# A nanobody against a Geobacter nucleotidyltransferase-related protein

The starting design was a nanobody that sat across a helix and the neighboring loops and strand of a nucleotidyltransferase-related protein from Geobacter, shown here as what may be a single domain.

Target sequence: MVCGKCEQGFPPVNLMDCDMEQLKTELAPIFAKYHDEIVAAYLFGSTASGLTSSLSDIDIAVLPRNTDKVSGATLKFHLYADLCRKLNRNDIDLMMMGLSGNLILNDEILRNGKLLYVTDHDARDDFELKVLHRCTDFKFQRRYAMGV

Starting nanobody: QVQLQESGGGLVQPGGSLRLSCAASGFTSGFALAGWFRQAPGKEREFVAASLSLADFSNYADSVKGRFTISTDNAKNTVYLQMNSLNSGDTAVYYCAADSEIRGKMPSAEFYDYWGQGTQVTVSS

The two are predicted to dock like this:
């Protein structure tokens, strides 16, 4: 549906939107295989921002249901292998999201990333609220340290 | 103490074949990611091949596709590179790289924690 619109000489459809819908469709079976283990998946980085006309770099972030280290590492390896195999690409970067990780990057992904897959909207909302709370707390600490 | 040691390099005529080996020691759980990179004199190190050793997935630089094959033997903690139909453009020092984790994109050298010291491959007429 989306990718066929550009071939008939009509005004161009946003190529990122076409690529995004194709990407969601291709990846859905992979994320569904891990349905009970993930909460959400996002595309992020320069490809997600729409500043490029291609999906030459694929940066994926996954919010796992269980954020302990052992479960996260095992899930990451299996997801990474499945994603690389499905897409037949070696340029995939996969990040596992969590409150013990990169807070600033988590916030960027939640604000500006593109949702690829979601299993549990309530768990996603809860994580987003927790990230926001910790980012607000970080801003107050930074402002205090600078003598505001 | 993770150590990687390459072997199997040498001098070969154009059209010939070599098999590189990379023996790993000090890994407690084996490779998640294993790869080969190469560096010709005066050039940047470049990606050759990589394998996700517990998944049936390997990937290659365009310049070596169809000629080179990466494989792993997890029982021996060893990575191989079978190189066929060699030409002068393949002359380089070949480096084995590995990691117990997935840190980033497979062709990017910065995401491999462990490296061998390299083995010279020379293709000469």
């Amino acid at each position: 549906m989306v990718c066929g619109k550009c071939e008939q000489g009509f005004p161009p459809v946003n190529l990122m939107d076409c690529d995004m819908e194709q990407l969601k469709t291709e990846l859905a079976p992979i994320f569904a295989k891990y349905h009970d283990e993930i909460v959400a998946a996002y595309l992020f980085g320069s490809t997600a921002s729409g500043l490029t006309s291609s999906l030459s770099d694929i940066d994926i972030a996954v919010l796992p249901r269980n954020t302990d280290k052992v479960s996260g590492a095992t899930l990451k390896f299996h997801l990474y292998a499945d994603l690389c195999r499905k897409l037949n690409r070696n340029d995939i970067d996969l990040m596992m999201m969590g409150l013990s990780g990169n807070l600033i990057l988590n916030d960027e992904i939640l604000r500006n990333g593109k949702l690829l897959y979601v299993t549990d909207h309530d768990a996603r909302d809860d994580f987003e609220l927790k990230v926001l709370h910790r980012c607000t707390d970080f801003k107050f600490q930074r402002r205090y340290a600078m003598g505001v | 103490q993770v150590q990687l040691q390459e072997s199997g390099g040498g001098l070969v005529q154009p059209g010939g074949s070599l098999r590189l080996s990379c023996a790993a020691s000090g890994f407690t759980s084996g490779f998640a990611l294993a790869g080969w990179f190469r560096q010709a004199p005066g050039k940047e190190r470049e990606f050759v091949a990589a394998s996700l050793s517990l998944a049936d997935f390997s990937n290659y630089a365009d310049s070596v596709k169809g000629r080179f094959t990466i494989s792993t033997d997890n029982a021996k903690n060893t990575v191989y590179l079978q190189m066929n139909s060699l030409n002068s453009g393949d002359t380089a020092v070949y480096y084995c790289a590995a990691d117990s984790e997935i840190r980033g994109k497979m062709p990017s050298a910065e995401f491999y924690d462990y490296w061998g010291q390299g083995t010279q491959v020379t293709v000469s007429s």

Residues are numbered sequentially along each chain, without an antibody scheme. Every structure and outcome here reflects how a prediction model saw the interface, and none was measured.

The nanobody's CDR1 and CDR2 loops lay against the target's helix, at F77, Y80, A81, C84 and R85. CDR3 reached from that helix to the target's N90 and an acidic patch around D57, D91 and D93. Each variant was made from, and compared with, the best design so far.

## L to F at position 52, L to H at 54, F to L at 57

These swaps were all in CDR2, where L52 had rested on the target's Y80 and A81, L54 on its F77, and F57 on its C84 and R85. Predicted affinity fell sharply, and the starting design stayed. The variant could not be placed reliably, perhaps because so much of its helix-facing surface changed shape at once.

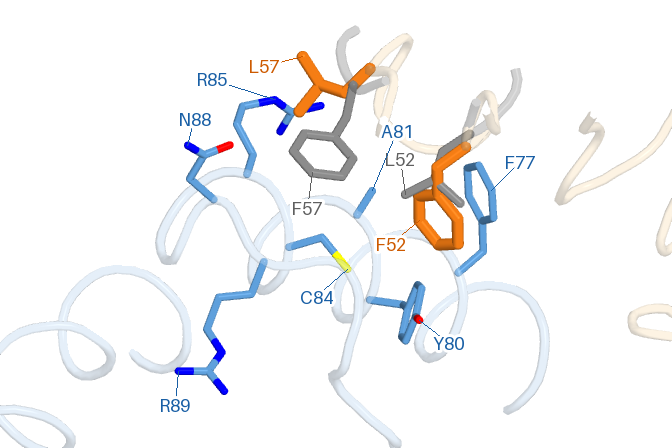
Binder positions 57 (F to L) and 52 (L to F), overlaid on the earlier pose near target Y80, A81 and C84, with old side chains gray, new ones orange and target residues blue. These views use one predicted model apiece and draw its polar contacts as dashes; only those that persist from model to model count as bonds in the text.

## A to S at position 32, K to R at 105

In CDR1, A32 had touched the target's F77. In CDR3, K105 had formed a salt bridge with the target's D57 and lain against its D91 and D93. Computed binding went up, and both swaps were kept.

S32 still touched F77. R105 bridged to the target's D59 instead and hydrogen-bonded to its D91 backbone. Arginine's broad, charged tip can serve several oxygens at once, which plausibly suited this patch, although the swaps were not tested separately.

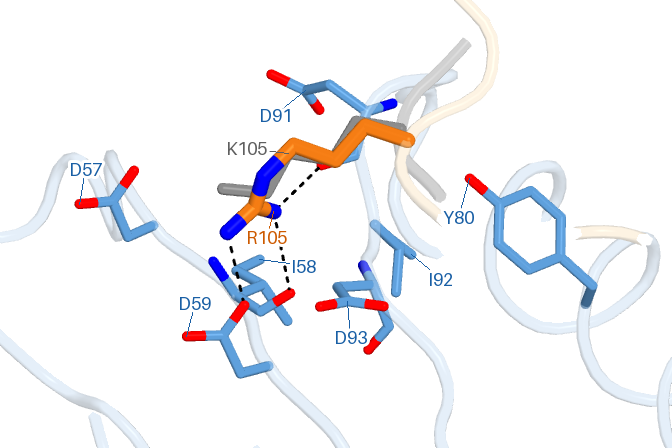
K to R at binder position 105, among target D57, D59, D91 and D93.

## A to I at position 55, D to E at 56

CDR2's A55 had lain against the target's H78, and both it and D56 had made backbone hydrogen bonds to the target's R85. Predicted affinity was far lower, so neither swap was kept. No dependable pose emerged. The larger side chains may have crowded a stretch that needed to approach the helix closely.

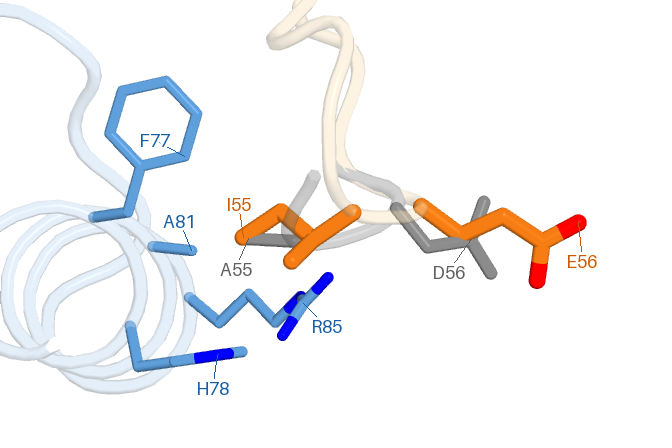
A to I at binder position 55 and D to E at 56, near target H78 and R85.

## S to A at position 32, A to S at 55, G to E at 104

S32 had touched the target's F77, and A55 its H78 and R85. CDR3's G104 had only grazed the target's Y80, I92 and D93. The swaps were expected to hurt badly and were dropped.

The pose was uncertain. Alanine at 32 had been tolerated in the starting design, so suspicion fell on the other swaps, especially a glutamate brought close to the target's acidic D93.

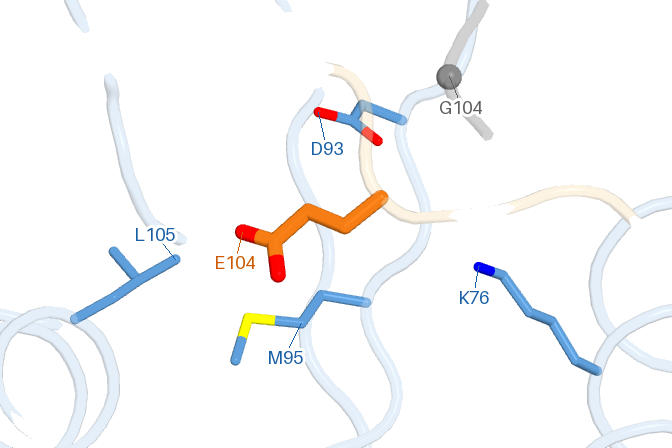
G to E at binder position 104, overlaid on the earlier pose near target K76 and D93.

## S to W at position 32, F to W at 57

Tryptophan replaced both S32, which had touched the target's F77, and F57, which had covered its A81, C84 and R85. Computed binding went down steeply, and the variant was discarded. It had no convincing placement, possibly because the bulky rings did not fit against the helix.

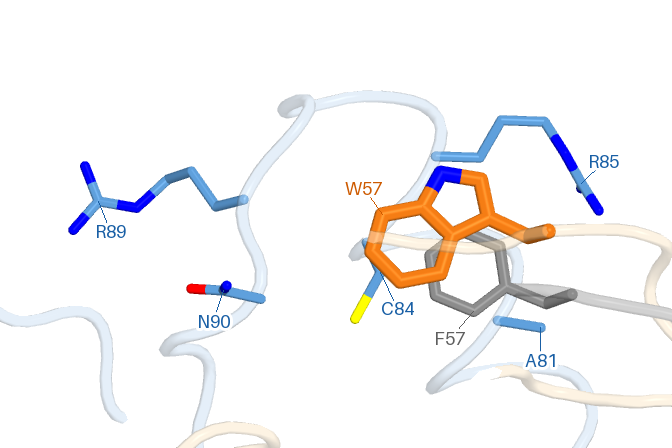
F to W at binder position 57, beside target A81, C84 and R85.

## D to G at position 56, P to N at 107, F to Y at 111

D56 had made a backbone hydrogen bond to the target's R85. In CDR3, P107 had rested on the target's N90 and D91, while F111 had no steady contact. Predicted affinity rose, and all three swaps were carried forward.

N107 kept that packing and hydrogen-bonded to N90, including a backbone-to-backbone bond of the kind the binder's M106 now gave up. Framework residues F47 and Y60 also engaged N90, whereas G56 only brushed R85 and Y111 stayed clear. Asparagine has the backbone NH and side-chain amide that proline lacks, making it the likeliest, though unproven, contributor.

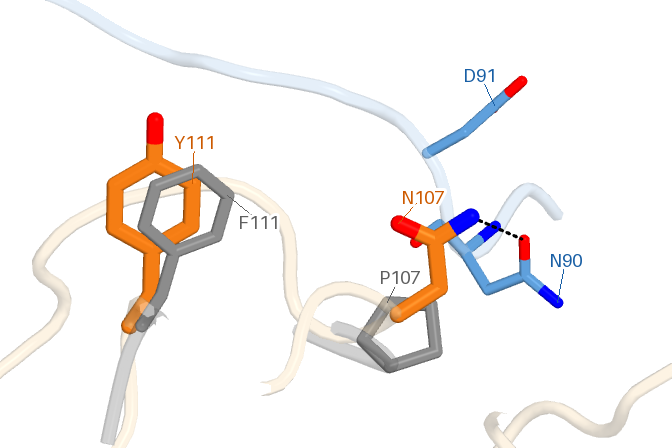
P to N at binder position 107 and F to Y at 111, with target N90 and D91.

## F to Q at position 57, G to K at 104, R to H at 105

F57 had covered the target's C84 and R85, G104 had skimmed its Y80, I92 and D93, and R105 had bridged to its D59 and D93. Predicted affinity dropped a long way, and the swaps were set aside. No reliable pose was found. Histidine, shorter and mostly neutral, probably could not replace those salt bridges, and lysine may have crowded position 104.

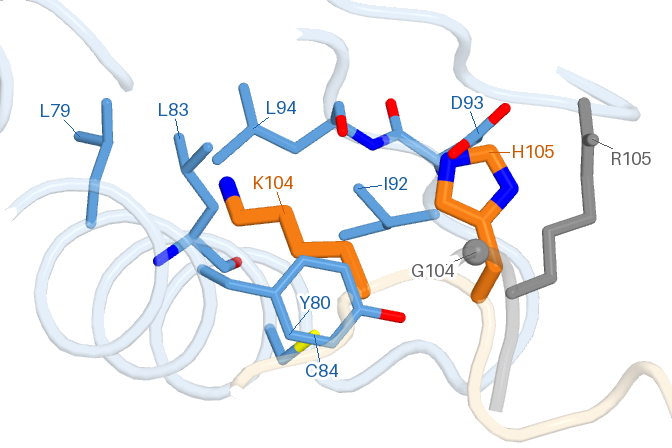
R to H at binder position 105 and G to K at 104, overlaid on the earlier pose near target Y80, I92 and D93.

## S to M at position 32, L to R at 54

Both S32 and L54 had leaned on the target's F77. With methionine and arginine in their places, computed binding went up, and this became the best design so far.

Both still touched F77, while the binder's R105 lost its salt bridge to the target's D93. Long, flexible side chains might wrap an aromatic ring better, but the contacts alone did not explain the gain.

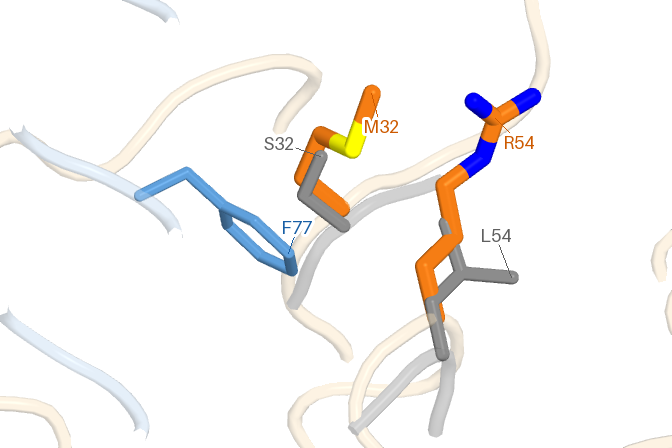
S to M at binder position 32 and L to R at 54, around target F77.

## R to E at position 54, G to V at 104

R54 had lain on the target's F77, and G104 had made a backbone hydrogen bond to its Y80. Predicted affinity was much lower, and neither swap survived.

The nanobody shifted. E54 left F77 and scarcely reached the target's H78, while V104 pressed on the target's K76, F77 and Y80 and paired backbones with its L94. Other contacts formed on the helix, but the binder's F47 and N59 lost their respective holds on the target's N90 and N88. The new contacts apparently did not make up for the displacement.

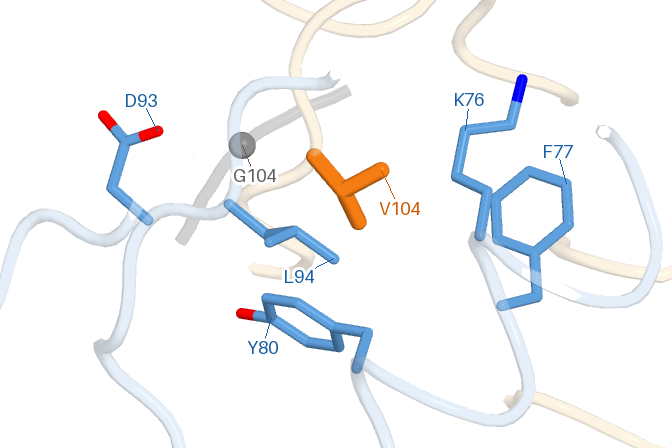
G to V at binder position 104, with target K76, F77, Y80 and L94.

## L to W at position 52, N to T at 107

L52 had nestled among the target's F77, Y80 and A81, and N107 had hydrogen-bonded to its N90. The pair was expected to hurt greatly and was not retained. The pose was unresolved. Tryptophan may have overfilled the leucine's space, and threonine lacked asparagine's amide.

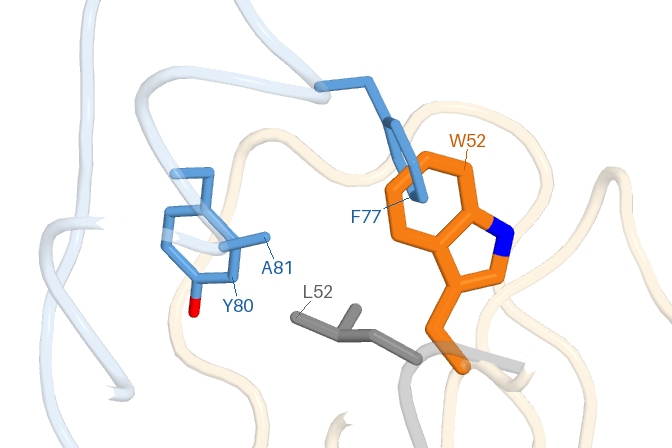
L to W at binder position 52, overlaid on the earlier pose against target F77, Y80 and A81.

## A to V at position 55, F to K at 57, R to S at 105

A55 had contacted the target's F77 and R85, F57 its C84 and R85, and R105 its acidic patch. Computed binding went far down, leaving the best design so far unchanged. No trustworthy placement emerged. Serine removed the charge needed for a salt bridge, and lysine beside the target's R85 may have added repulsion.

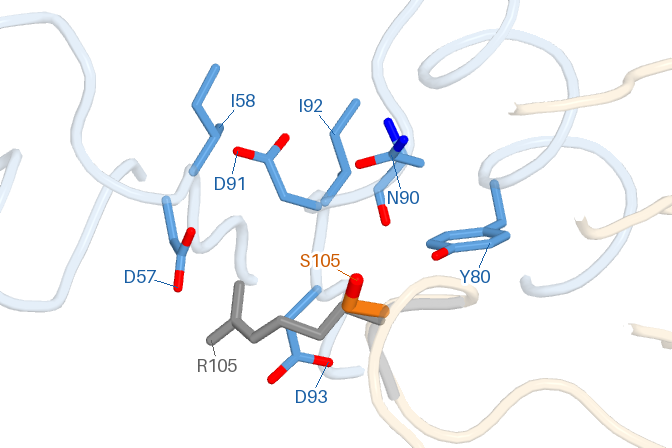
R to S at binder position 105, overlaid on the earlier pose near target D57, D91 and D93.

## F to D at position 57, R to E at 105

Acidic residues replaced F57, which had covered the target's C84 and R85, and R105, which had bridged to its D59. Predicted affinity fell heavily, and the variant was dropped. It had no settled pose, consistent with glutamate being repelled by the target's aspartates, though losing the ring could also have mattered.

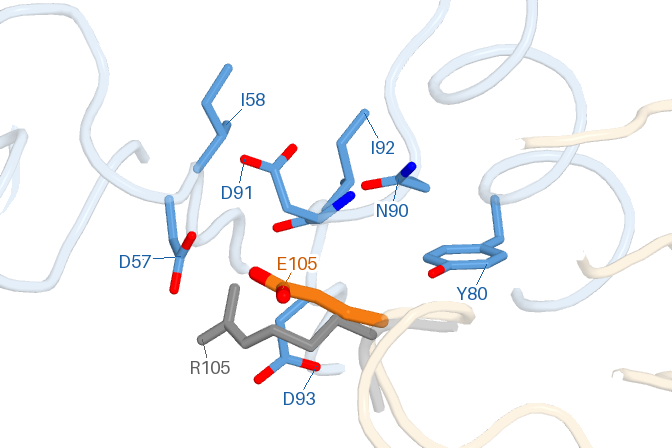
R to E at binder position 105, overlaid on the earlier pose among target D57, D91 and D93.

## R to K at position 105, N to P at 107

These swaps restored starting residues where R105 had bonded to the target's D59 and D91, and N107 to its N90. Predicted affinity was far lower, so arginine and asparagine stayed.

K105 and P107 still touched the target but made none of those polar bonds. The binder's M32 and R54 came off the target's F77, while its F31 settled onto the target's T74, F77 and H78. This suggested that the CDR3 bonds helped position the other loops too.

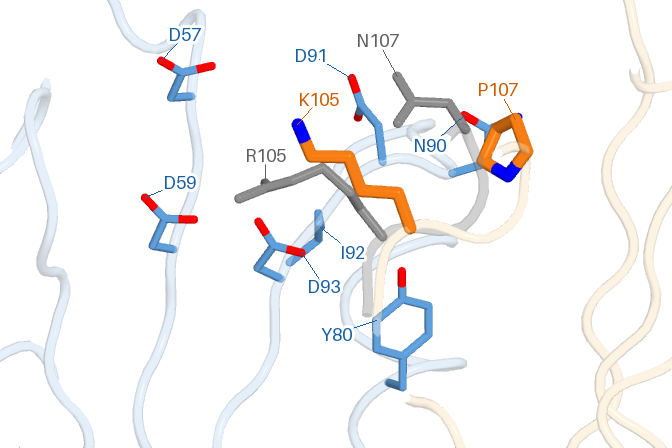
R to K at binder position 105 and N to P at 107, near target D59, N90 and D91.

## L to R at position 52, R to H at 54, I to F at 102

L52, R54 and CDR3's I102 had all touched the target's F77. L52 and I102 had also met its Y80, and I102 had made a backbone hydrogen bond to its K76. Computed binding went down markedly, and the swaps were discarded. The model could not place the variant with confidence. Added charge and bulk may have disrupted this largely hydrophobic cluster.

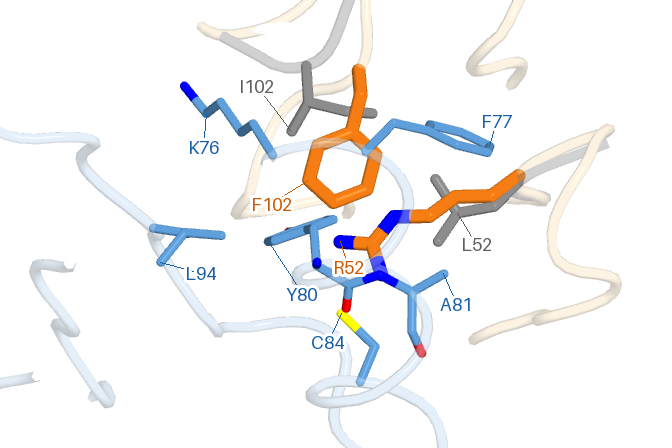
L to R at binder position 52 and I to F at 102, overlaid on the earlier pose near target K76, F77 and Y80.

## A to P at position 55, N to I at 107

A55 had touched the target's F77 and made a backbone hydrogen bond to its R85, while N107 had bonded to its N90. Predicted affinity fell a great deal, and neither swap was kept.

P55 only brushed R85, and the binder's R54 left F77. I107 kept its packing and backbone pairing but lost the side-chain hydrogen bond. Either that loss or proline's constraint on CDR2 could have been responsible.

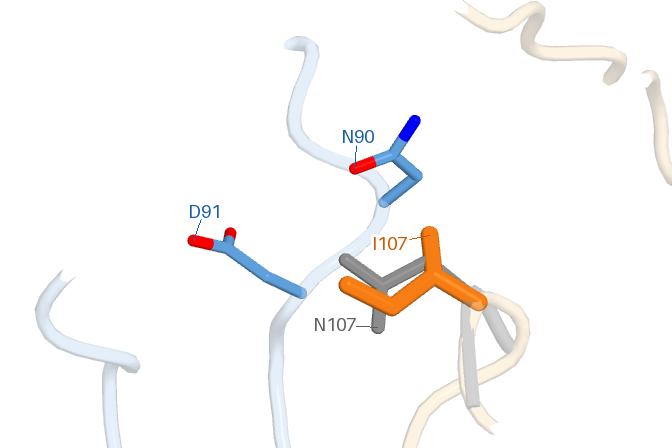
N to I at binder position 107, beside target N90 and D91.

## L to N at position 52, F to R at 57, N to T at 59

L52 and F57 had covered the target's helix, and CDR2's N59 had hydrogen-bonded to its N88 and N90. These swaps were expected to hurt severely and were left behind. No firm pose resulted, plausibly because hydrophobic contacts turned polar just as the amide at 59 was removed.

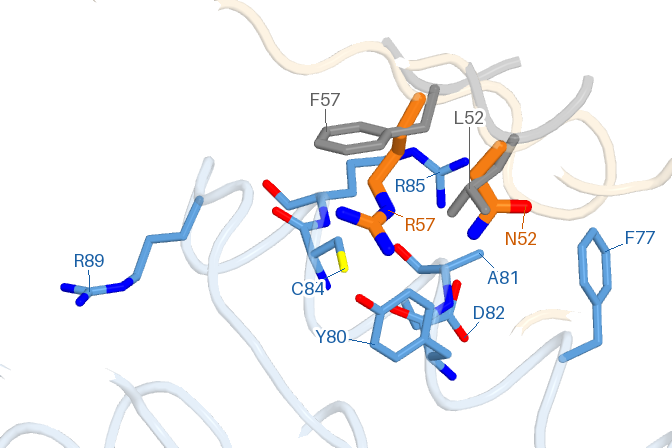
F to R at binder position 57 and L to N at 52, overlaid on the earlier pose near target Y80, C84 and R85.

## L to V at position 52, F to N at 57, N to S at 59

Smaller residues replaced L52 and F57, which had packed along the target's helix, and N59, which had bonded to its N88 and N90. Predicted affinity was much lower, and the best design so far stood. The placement was unreliable, perhaps because the shorter side chains no longer reached their partners.

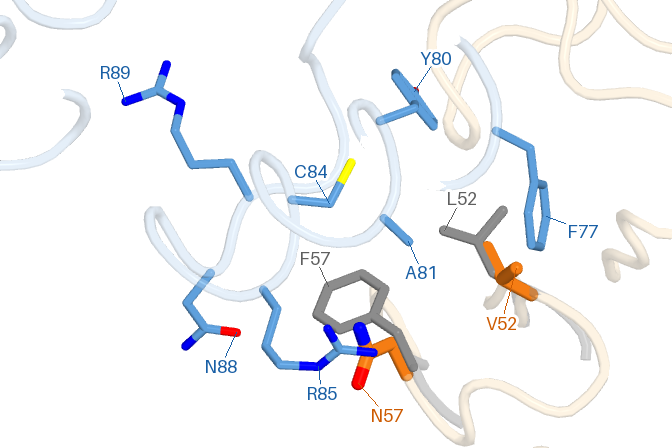
F to N at binder position 57 and L to V at 52, overlaid on the earlier pose near target Y80, A81 and C84.

## F to Q at position 57, R to K at 103

F57 had covered the target's C84 and R85, while CDR3's R103 had only grazed its D93. Computed binding went down, and the swaps were not adopted.

Q57 kept the packing and added a hydrogen bond to R85, and K103 had no steady contact. The binder's N59, however, let go of the target's N88 and N90 and bonded to its R89 backbone. The phenyl ring may have helped keep that neighbor in place, though the swap at 103 could have contributed.

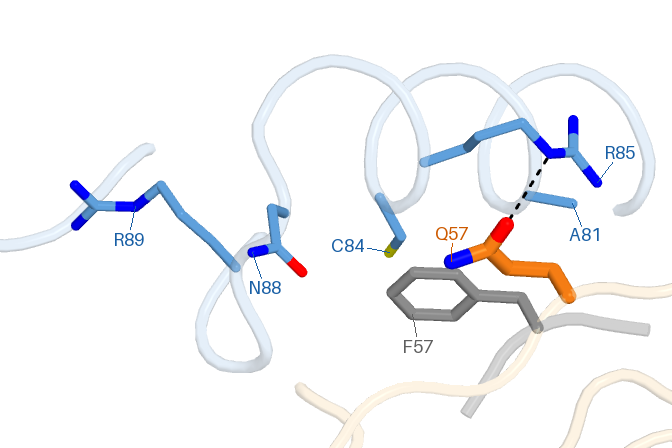
F to Q at binder position 57, near target C84, R85 and N88.

## The best design and what the target wants

The best design was the variant that introduced M32 and R54, and it also carried G56, R105, N107 and Y111. Its interface was confidently modelled, and its predicted affinity was far higher than at the start.

Final nanobody: QVQLQESGGGLVQPGGSLRLSCAASGFTSGFMLAGWFRQAPGKEREFVAASLSRAGFSNYADSVKGRFTISTDNAKNTVYLQMNSLNSGDTAVYYCAADSEIRGRMNSAEYYDYWGQGTQVTVSS

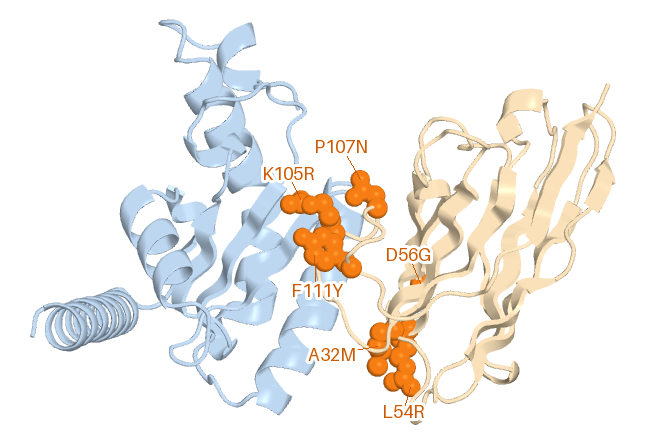
The whole final complex, with the target pale blue, the binder pale orange and side chains that differ from the start as orange spheres.

Because swaps always came in groups, the preference at any single position remains an inference. Along the target's helix, the predictions favor moderately sized hydrophobic residues, L52 and I102, on its F77 and Y80, with the long M32 and R54 also meeting F77, and a phenylalanine at binder position 57 over its C84 and R85. They favor staying small at A55 and G104, where the binder's backbone bonds to the helix.

Beyond the helix, they favor arginine at binder position 105 for the target's aspartates, and asparagines at 59 and 107 around its N90, supported by the binder's F47, Y60 and M106. They argue against acidic residues at 104 or 105, large rings or polar groups at 52, losing the phenyl ring at 57, and any swap that gains contacts by pulling the nanobody away from the target's N90 loop.